# Tuning a minibinder against a CheW-like domain

The starting design was a 67-residue, three-helix minibinder lying across the strands and loops of a CheW-like domain-containing protein from Deferribacter.

Target: MKALMFKVADVLFLVDLKDLLHVSLYEEYDPKEDIKILDLSNFLEGTVNKKYILFITDDKKYVGVISDEIYDILEYNEYKSFEKDERKLNFLKGVVDYNNSLLYLIDAEKLIEVAYEKDHVN

Starting binder: MDEEAAERFARGFKGAAAYFSRFNMRLRLRLREVGSPEEKRRIRERLRDYLEAYIRFLLRRERAAAQ

Predicted complex (target, then binder):
């Protein structure tokens, strides 16, 4: 599986290329419509340096994710599923161990669920 | 997603990013229309290849600017 590694608030994430719609510099993106934008640092300790925006999709809807850094595309074969998620990050599939670092694998469908769930409250 | 939503999305980008957005979204809409598993696989491979090329282009540009 090919995936893009990116960083939010000192946490490393993976998103499968099949779930990635587009990537841009945050400053070069000017939305012409209401879109869902998530700042994942709201679920983490820390802040994001809004450098990039990634558009993640479940083939029906999409959400923009602000990130500090984008790294290279890597290939992984397997990931460890969470047995128990005490961090309340229900939009993750699991982790990939890469060069002594943990990369948190995004579940695009659950991430979009989170994004649209919050919209209906407000 | 329909063609109108795809165009609204693309208008948020400039230059090459907008062009890639329209191309990518058109392929994704096509993916919903085709019934053949073989055609779906080919379209997914094209989407992945174009996205990968665009990301590598973006990273090269940003790395050159960062020194």
């Amino acid at each position: 599986m090919k995936a893009l590694m990116f960083k939010v608030a000192d946490v490393l994430f993976l998103v499968d290329l099949k779930d990635l719609l587009h990537v841009s510099l945050y400053e070069e993106y000017d939305p012409k419509e209401d879109i869902k934008i998530l700042d994942l640092s709201n679920f983490l300790e820390g802040t994001v340096n809004k450098k990039y925006i990634l558009f993640i999709t479940d083939d029906k809807k999409y959400v923009g994710v602000i990130s500090d850094e984008i790294y290279d595309i890597l290939e992984y074969n397997e990931y460890k599923s969470f047995e128990k998620d005490e961090r309340k990050l229900n939009f993750l599939k699991g982790v990939v161990d890469y060069n002594n670092s943990l990369l948190y694998l995004i579940d695009a469908e659950k991430l979009i669920e989170v994004a649209y769930e919050k919209d209906h409250v407000n | 997603m329909d063609e109108e939503a795809a165009e609204r999305f693309a208008r948020g980008f400039k230059g090459a990013a907008a062009y890639f957005s329209r191309f990518n979204m058109r392929l994704r809409l096509r993916l919903r229309e085709v019934g053949s598993p073989e055609e779906k696989r080919r379209i997914r491979e094209r989407l992945r290849d174009y996205l990968e090329a665009y990301i590598r282009f973006l990273l090269r540009r940003e790395r050159a600017a960062a020194q």

The binder's Phe9, Phe13 and Tyr54 gathered around target His22. Its second helix ran past target Leu21, while its third rested against target Leu4, Val23, Ile70 and Ile73. Every structure and outcome here is a computational prediction, with no assay behind it.

Each mutant was built from, and compared with, the best design so far: the incumbent. Substitutions were always in the binder and came in groups, so their individual effects can only be inferred.

## Ser21→Gln, Leu58→Arg, Glu62→Gln

With Ser21→Gln, Leu58→Arg and Glu62→Gln, predicted binding was far weaker. The mutant could not be placed reliably on the target. Ser21 had grazed target His22, Leu58 had brushed target Val23 and Tyr52, and Glu62 had met target Leu25. Longer side chains at 21 and 58 may have crowded the interface.

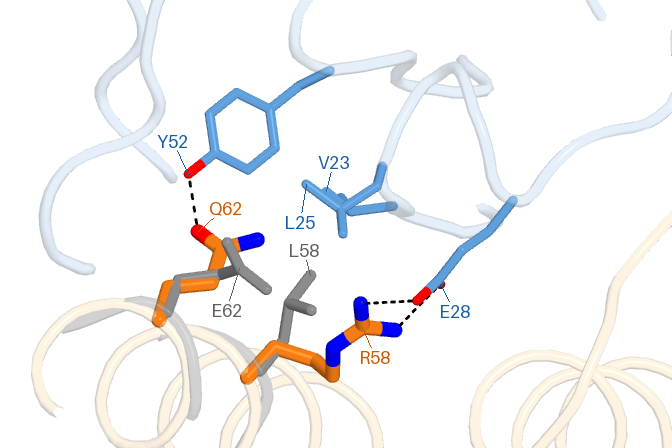
Glu62→Gln and Leu58→Arg near target Val23, Leu25, Glu28 and Tyr52, with old side chains gray, new ones orange and target residues blue. Throughout, dashed lines are the polar contacts of just the one model drawn; a bond that most other predictions lack is treated as absent in the text.

## Arg8→Lys, Ala17→Gly, Arg56→Ile

Arg8→Lys, Ala17→Gly and Arg56→Ile left predicted binding essentially unchanged. Lys8 touched target Glu33 without arginine's salt bridge, Gly17 lost the backbone hydrogen bond to target His22, and Ile56 gave up the bridge to target Asp72. Those bridges may matter little, or new contacts from the binder's Met1 may have compensated. The starting design remained the incumbent.

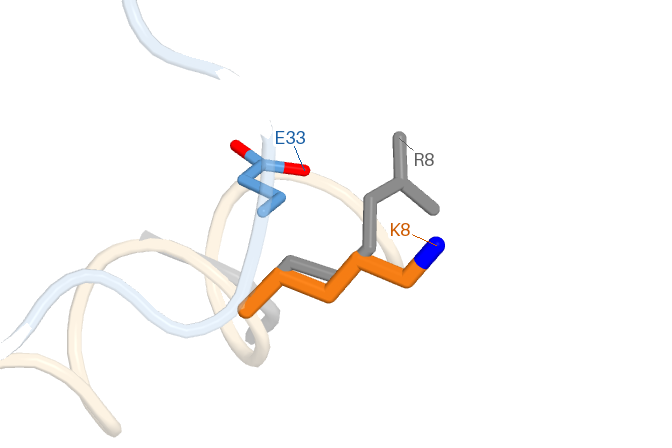
Arg8→Lys beside target Glu33.

## Ser21→Ala, Asn24→Leu

The mutant with Ser21→Ala and Asn24→Leu was predicted to bind better and became the incumbent. Both new side chains rested against target His22, although Leu24 sacrificed asparagine's hydrogen bond to the backbone of target Leu21. Nonpolar groups may suit this spot because they cost less to strip of water. The binder's Lys14 also gained a backbone hydrogen bond with target Glu28.

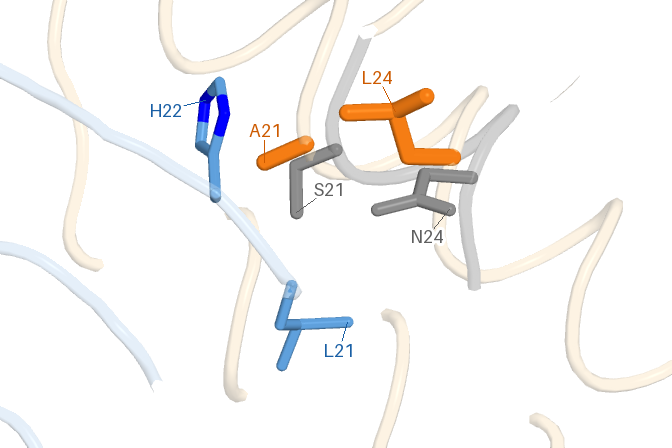
Asn24→Leu and Ser21→Ala beside target Leu21 and His22.

## Gly12→Leu, Ala17→Ser, Tyr54→Glu

Gly12→Leu, Ala17→Ser and Tyr54→Glu brought a predicted gain, and all three were carried forward. Leu12 kept glycine's backbone bond to target Asp30 while reaching target Tyr29, Lys32 and Ile35. Ser17 added hydrogen bonds to target His22 and Ser24. Where Tyr54 had simply leaned on target His22, Glu54 hydrogen-bonded to it and to the backbone of target Val23. Satisfying these polar groups plausibly helped.

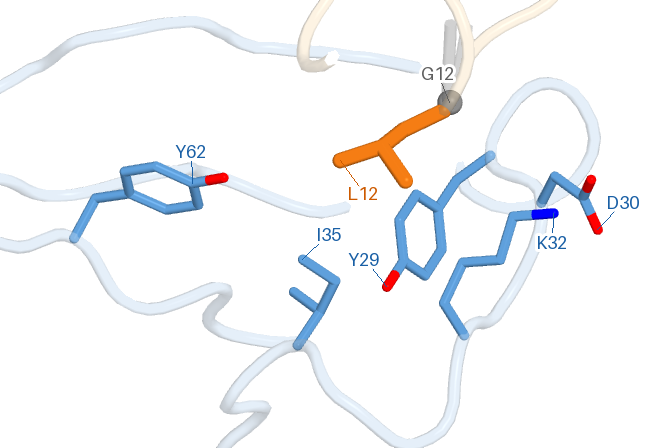
Gly12→Leu among target Tyr29, Asp30, Lys32 and Ile35.

## Phe13→Tyr, Arg32→Tyr, Glu52→Tyr

Three tyrosines, Phe13→Tyr, Arg32→Tyr and Glu52→Tyr, produced a large predicted loss. Tyr32 gained contacts with target Leu21 and Thr57, while Tyr52 lacked glutamate's salt bridge to target Lys2. The binder shifted, Tyr13 left phenylalanine's site among target His22, Ser24, Tyr29 and Phe55, and Phe9 lost most of its partners. New contacts apparently could not replace that aromatic packing.

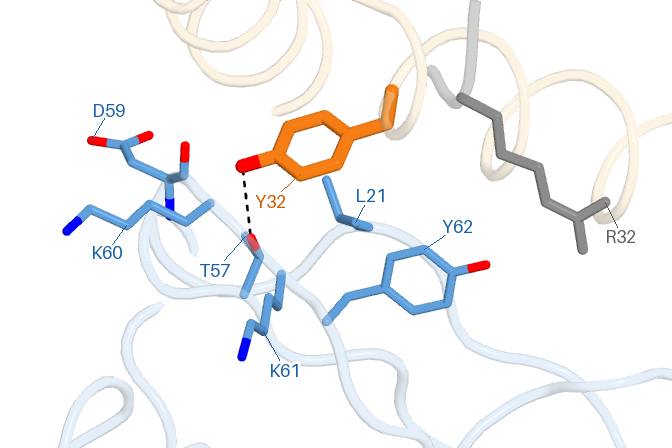
Arg32→Tyr near target Leu21, Thr57 and Asp59, with the old binder laid onto the new pose.

## Phe9→Ile, Phe20→Pro, Ile55→Val

The mutant combining Phe9→Ile, Phe20→Pro and Ile55→Val ranked far worse. Phe9 had spanned target Leu21, His22, Phe55 and Tyr62, but isoleucine reached only the last. Val55 still met target Leu4 and Ile73. Pro20 was as marginal a contact as its predecessor, yet proline can distort a helix, perhaps explaining why nearby Ser17 lost its bonds to target His22.

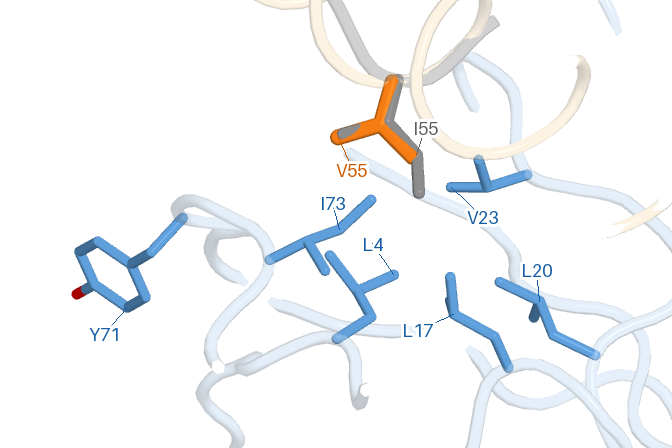
Ile55→Val near target Leu4, Val23 and Ile73.

## Phe13→Leu, Met25→Leu, Ile55→Trp

Predicted binding was far weaker after Phe13→Leu, Met25→Leu and Ile55→Trp. No dependable placement emerged, so the new contacts are unknown. Phe13's ring was gone, as was the flexible Met25 that had lain against target Leu21 and Tyr62. Tryptophan may also have been too bulky for Ile55's place beside target Leu4 and Ile73.

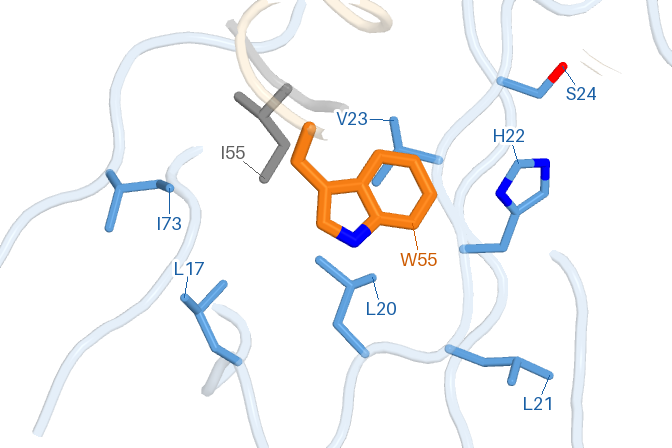
Ile55→Trp near target Leu20, Val23 and Ile73, with the mutant laid onto the earlier design's pose.

## Ala21→Ser, Leu59→Gly

Ala21→Ser with Leu59→Gly was computed to be unfavorable. Serine preserved alanine's contact with target His22, but glycine left nothing where Leu59 had covered target Ile70 and Tyr71. Lost hydrophobic packing, along with glycine's tendency to loosen helices, is a likely explanation.

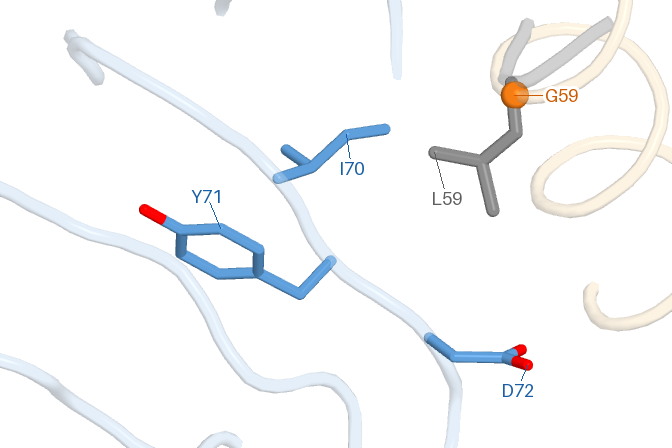
Leu59→Gly beside target Ile70, Tyr71 and Asp72.

## Lys14→Pro, Ala21→Ser

Lys14→Pro and Ala21→Ser gave a large predicted loss. Ser21 again stayed against target His22. Pro14, in the binder's first loop, still touched target Glu28 but lost the backbone hydrogen bond, consistent with proline having no amide hydrogen to donate. Ser17 also lost bonds to target His22 and Ser24, suggesting that the disturbance spread.

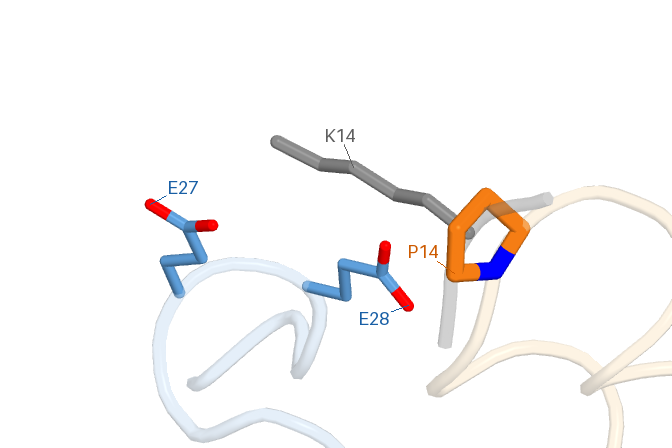
Lys14→Pro beside target Glu27 and Glu28.

## Ser17→Asp, Glu54→Leu

With Ser17→Asp and Glu54→Leu, the design was predicted to bind worse. Asp17 kept a hydrogen bond to target Ser24 but none to target His22, and set a negative charge beside target Glu28. Leu54 only skimmed target His22 and Val23, where glutamate had hydrogen-bonded. Both substitutions thus took polar partners away from the histidine.

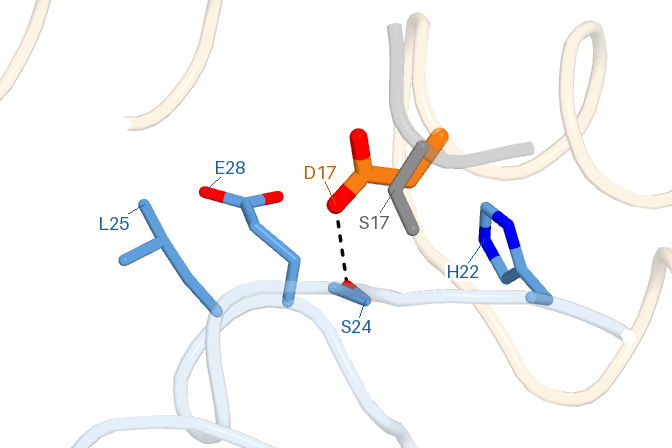
Ser17→Asp among target His22, Ser24, Leu25 and Glu28.

## Leu12→Gln, Phe20→Trp, Glu52→Thr

Predicted binding was stronger with Leu12→Gln, Phe20→Trp and Glu52→Thr, making this mutant the incumbent. Gln12 retained the backbone bond to target Asp30, lay along the loop from target Pro31 to Ile35, and hydrogen-bonded to the backbone of target Lys32 and Glu33, which leucine's side chain cannot do. That looks the likeliest benefit: Trp20 hardly reached target His22, and Thr52 kept target Ile73 but lost the salt bridge to target Lys2.

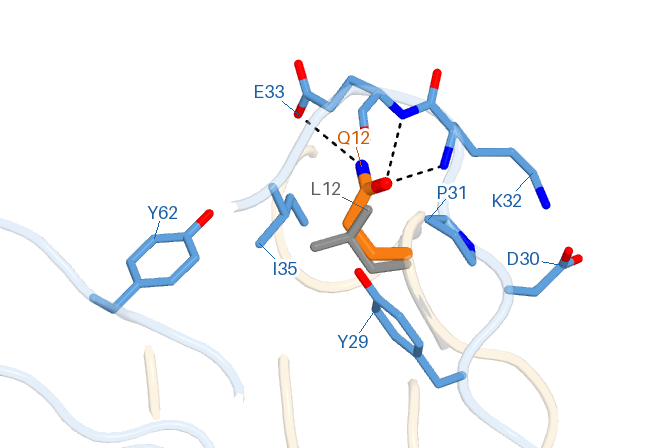
Leu12→Gln beside target Asp30, Pro31, Lys32, Glu33 and Ile35.

## Phe9→Gly, Gln12→Ala, Trp20→His

Phe9→Gly, Gln12→Ala and Trp20→His together ranked worse. Gly9 offered only a backbone hydrogen bond to target Tyr62 in place of the ring's broad packing. Ala12 held on to target Asp30 but lacked glutamine's bonds to the loop, and His20 remained peripheral. Shrinking positions 9 and 12 probably accounted for the loss.

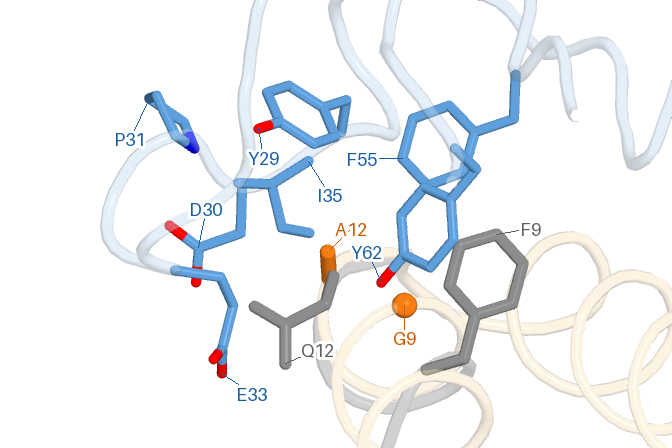
Gln12→Ala and Phe9→Gly near target Tyr29, Asp30, Glu33, Phe55 and Tyr62.

## Phe13→Leu, Leu51→Ala

The pairing of Phe13→Leu and Leu51→Ala was computed to be highly unfavorable. Leu13 reached target Tyr29 and Phe55 but missed target His22 and Ser24, and Ser17 lost hydrogen bonds there too. Ala51 fell short of target Leu20, which leucine had touched. Both replacements were hydrophobic, but seemingly too small.

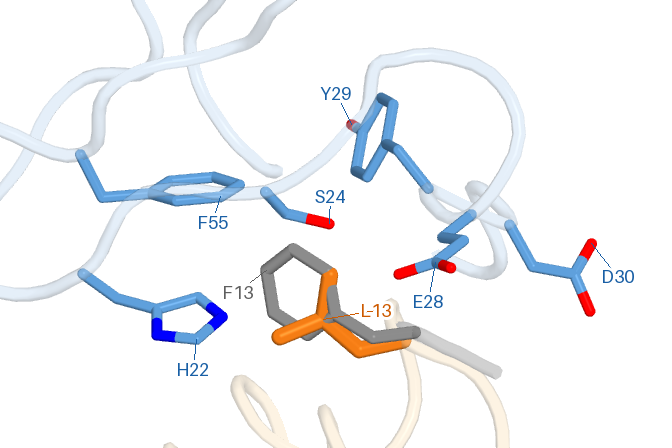
Phe13→Leu among target His22, Ser24, Tyr29 and Phe55.

## Phe13→Asn, Arg48→Met, Arg61→Asn

A large predicted loss followed Phe13→Asn, Arg48→Met and Arg61→Asn. Asn13 traded all of the ring's packing for a hydrogen bond to target His22, and Asn61 lost the salt bridge to target Glu28. Met48 settled against target Leu17 and Lys18, where arginine had made little contact, but that was apparently poor compensation.

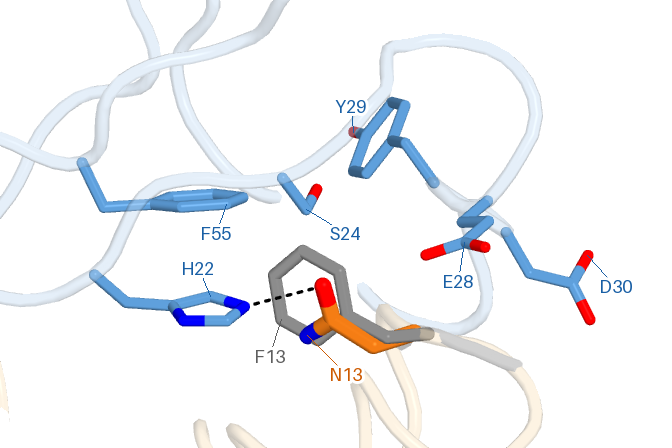
Phe13→Asn among target His22, Ser24, Tyr29 and Phe55.

## Phe13→Tyr, Arg32→Glu, Leu58→Ala

The mutant carrying Phe13→Tyr, Arg32→Glu and Leu58→Ala was predicted to bind far worse. Tyr13 kept phenylalanine's partners and hydrogen-bonded to target His22, but Ser17 lost its side-chain bonds to target His22 and Ser24. Glu32 dropped the hydrogen bond to the backbone of target Asp59 and brought a like charge near it. Ala58 withdrew from target Val23 and Ile70. Any of these could have contributed.

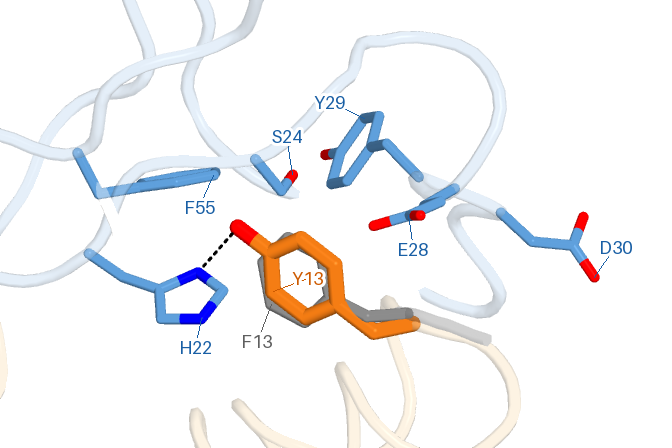
Phe13→Tyr among target His22, Ser24, Tyr29 and Phe55.

## Phe13→Trp, Lys14→Glu, Leu59→Asn

Phe13→Trp, Lys14→Glu and Leu59→Asn made predicted binding weaker. Trp13 kept the aromatic contacts and added a hydrogen bond to target Ser24, so the cost may lie elsewhere. Glu14 lost hold of target Glu28, perhaps through repulsion. Asn59 exchanged packing along target Ile70, Tyr71 and Asp72 for a hydrogen bond to that tyrosine's backbone.

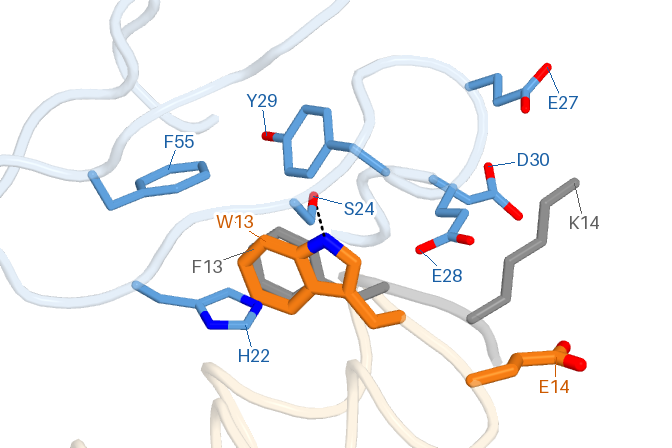
Phe13→Trp and Lys14→Glu near target His22, Ser24, Glu28, Tyr29 and Phe55.

## Ala21→Ser, Leu24→Asn, Glu54→Tyr

Restoring three starting residues through Ala21→Ser, Leu24→Asn and Glu54→Tyr ranked far worse. Ser21 still touched target His22, and Asn24 regained its bond to the backbone of target Leu21. Tyr54, however, rested against target His22 without glutamate's hydrogen bonds to it and to target Val23. As with leucine earlier, losing those bonds accompanied weaker predicted binding.

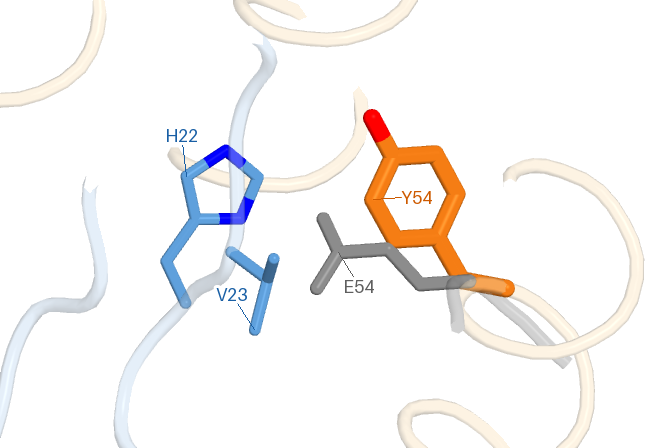
Glu54→Tyr beside target His22 and Val23.

## Phe9→Met, Arg28→Tyr

Phe9→Met with Arg28→Tyr caused a large predicted loss. Met9 kept target Phe55 and Tyr62 but missed target Leu21 and His22. Tyr28 hydrogen-bonded to target Thr57 and the backbone of target Asp59, yet surrendered arginine's salt bridge to that aspartate and its bonds to the backbone of target Lys18 and Leu20. A lone hydroxyl seems a poor substitute for arginine's charged, branched tip.

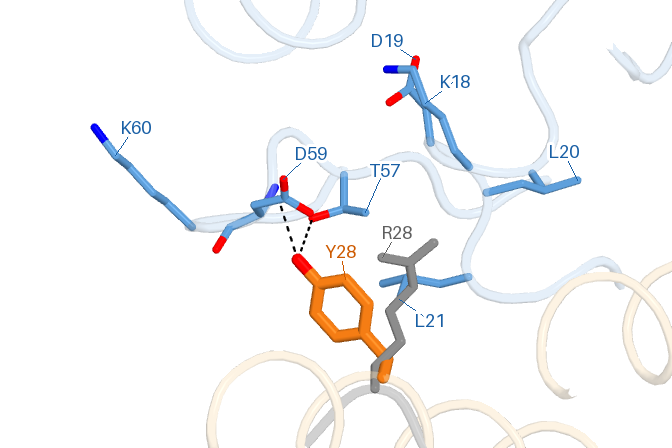
Arg28→Tyr among target Lys18, Leu20, Leu21, Thr57 and Asp59.

## Arg48→Met, Leu51→Phe

Arg48→Met and Leu51→Phe were computed to be strongly unfavorable. Met48 again met target Leu17 and Lys18, and Phe51 extended beyond target Leu20 to Leu21 and His22. Meanwhile, the binder's Glu54 lost its hold on target Val23. The larger ring may have crowded it out, though the contacts do not fully explain so large a loss.

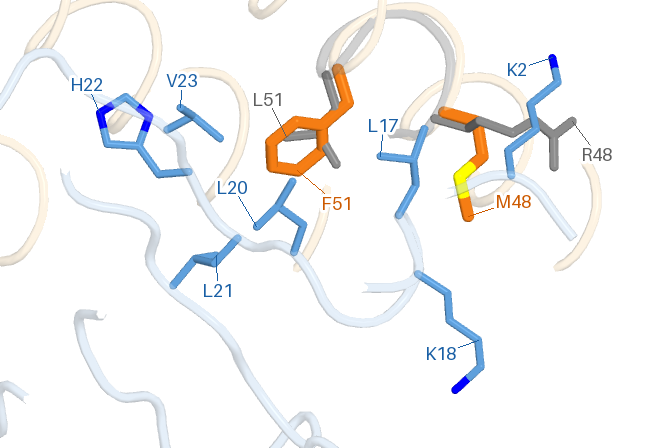
Leu51→Phe and Arg48→Met near target Leu17, Lys18, Leu20, His22 and Val23.

## The final design

The best design was the mutant that introduced Gln12, Trp20 and Thr52. Relative to the start, it carried Gly12→Gln, Ala17→Ser, Phe20→Trp, Ser21→Ala, Asn24→Leu, Glu52→Thr and Tyr54→Glu. It ranked far better than the starting design, and its interface was predicted with confidence.

Final binder: MDEEAAERFARQFKGASAYWARFLMRLRLRLREVGSPEEKRRIRERLRDYLTAEIRFLLRRERAAAQ

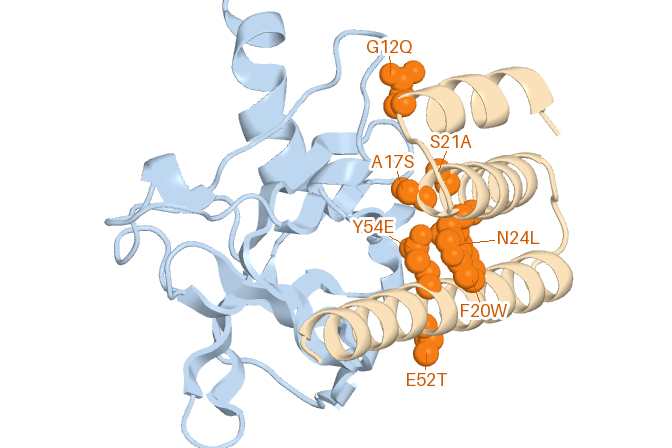
The final complex, with the target pale blue, the binder pale orange and side chains that differ from the start as orange spheres.

## What this target wants

The predictions favor a binder that surrounds target His22 with both packing and hydrogen bonds. That means phenylalanines at binder positions 9 and 13, which also cover target Phe55, a small alanine at 21, and Ser17 and Glu54 as polar partners. Every mutant that replaced either phenylalanine fared worse, although other substitutions always came along.

Farther out, the predictions favor glutamine at binder position 12 for the backbone of the target's loop, Lys14 beside target Glu28, and arginines at 28 and 32 near target Asp59. On the third helix, they favor medium-sized aliphatic residues: Leu51, Ile55, Leu58 and Leu59, facing target Leu20, Leu4, Val23, Ile70 and Ile73.

They disfavor shrinking those hydrophobic side chains, forcing large rings into binder positions 51 or 55, placing proline at 14 or 20, and setting acidic residues beside target Glu28 or Asp59. The salt bridges from binder positions 8, 52 and 56 appeared more expendable than the network around target His22.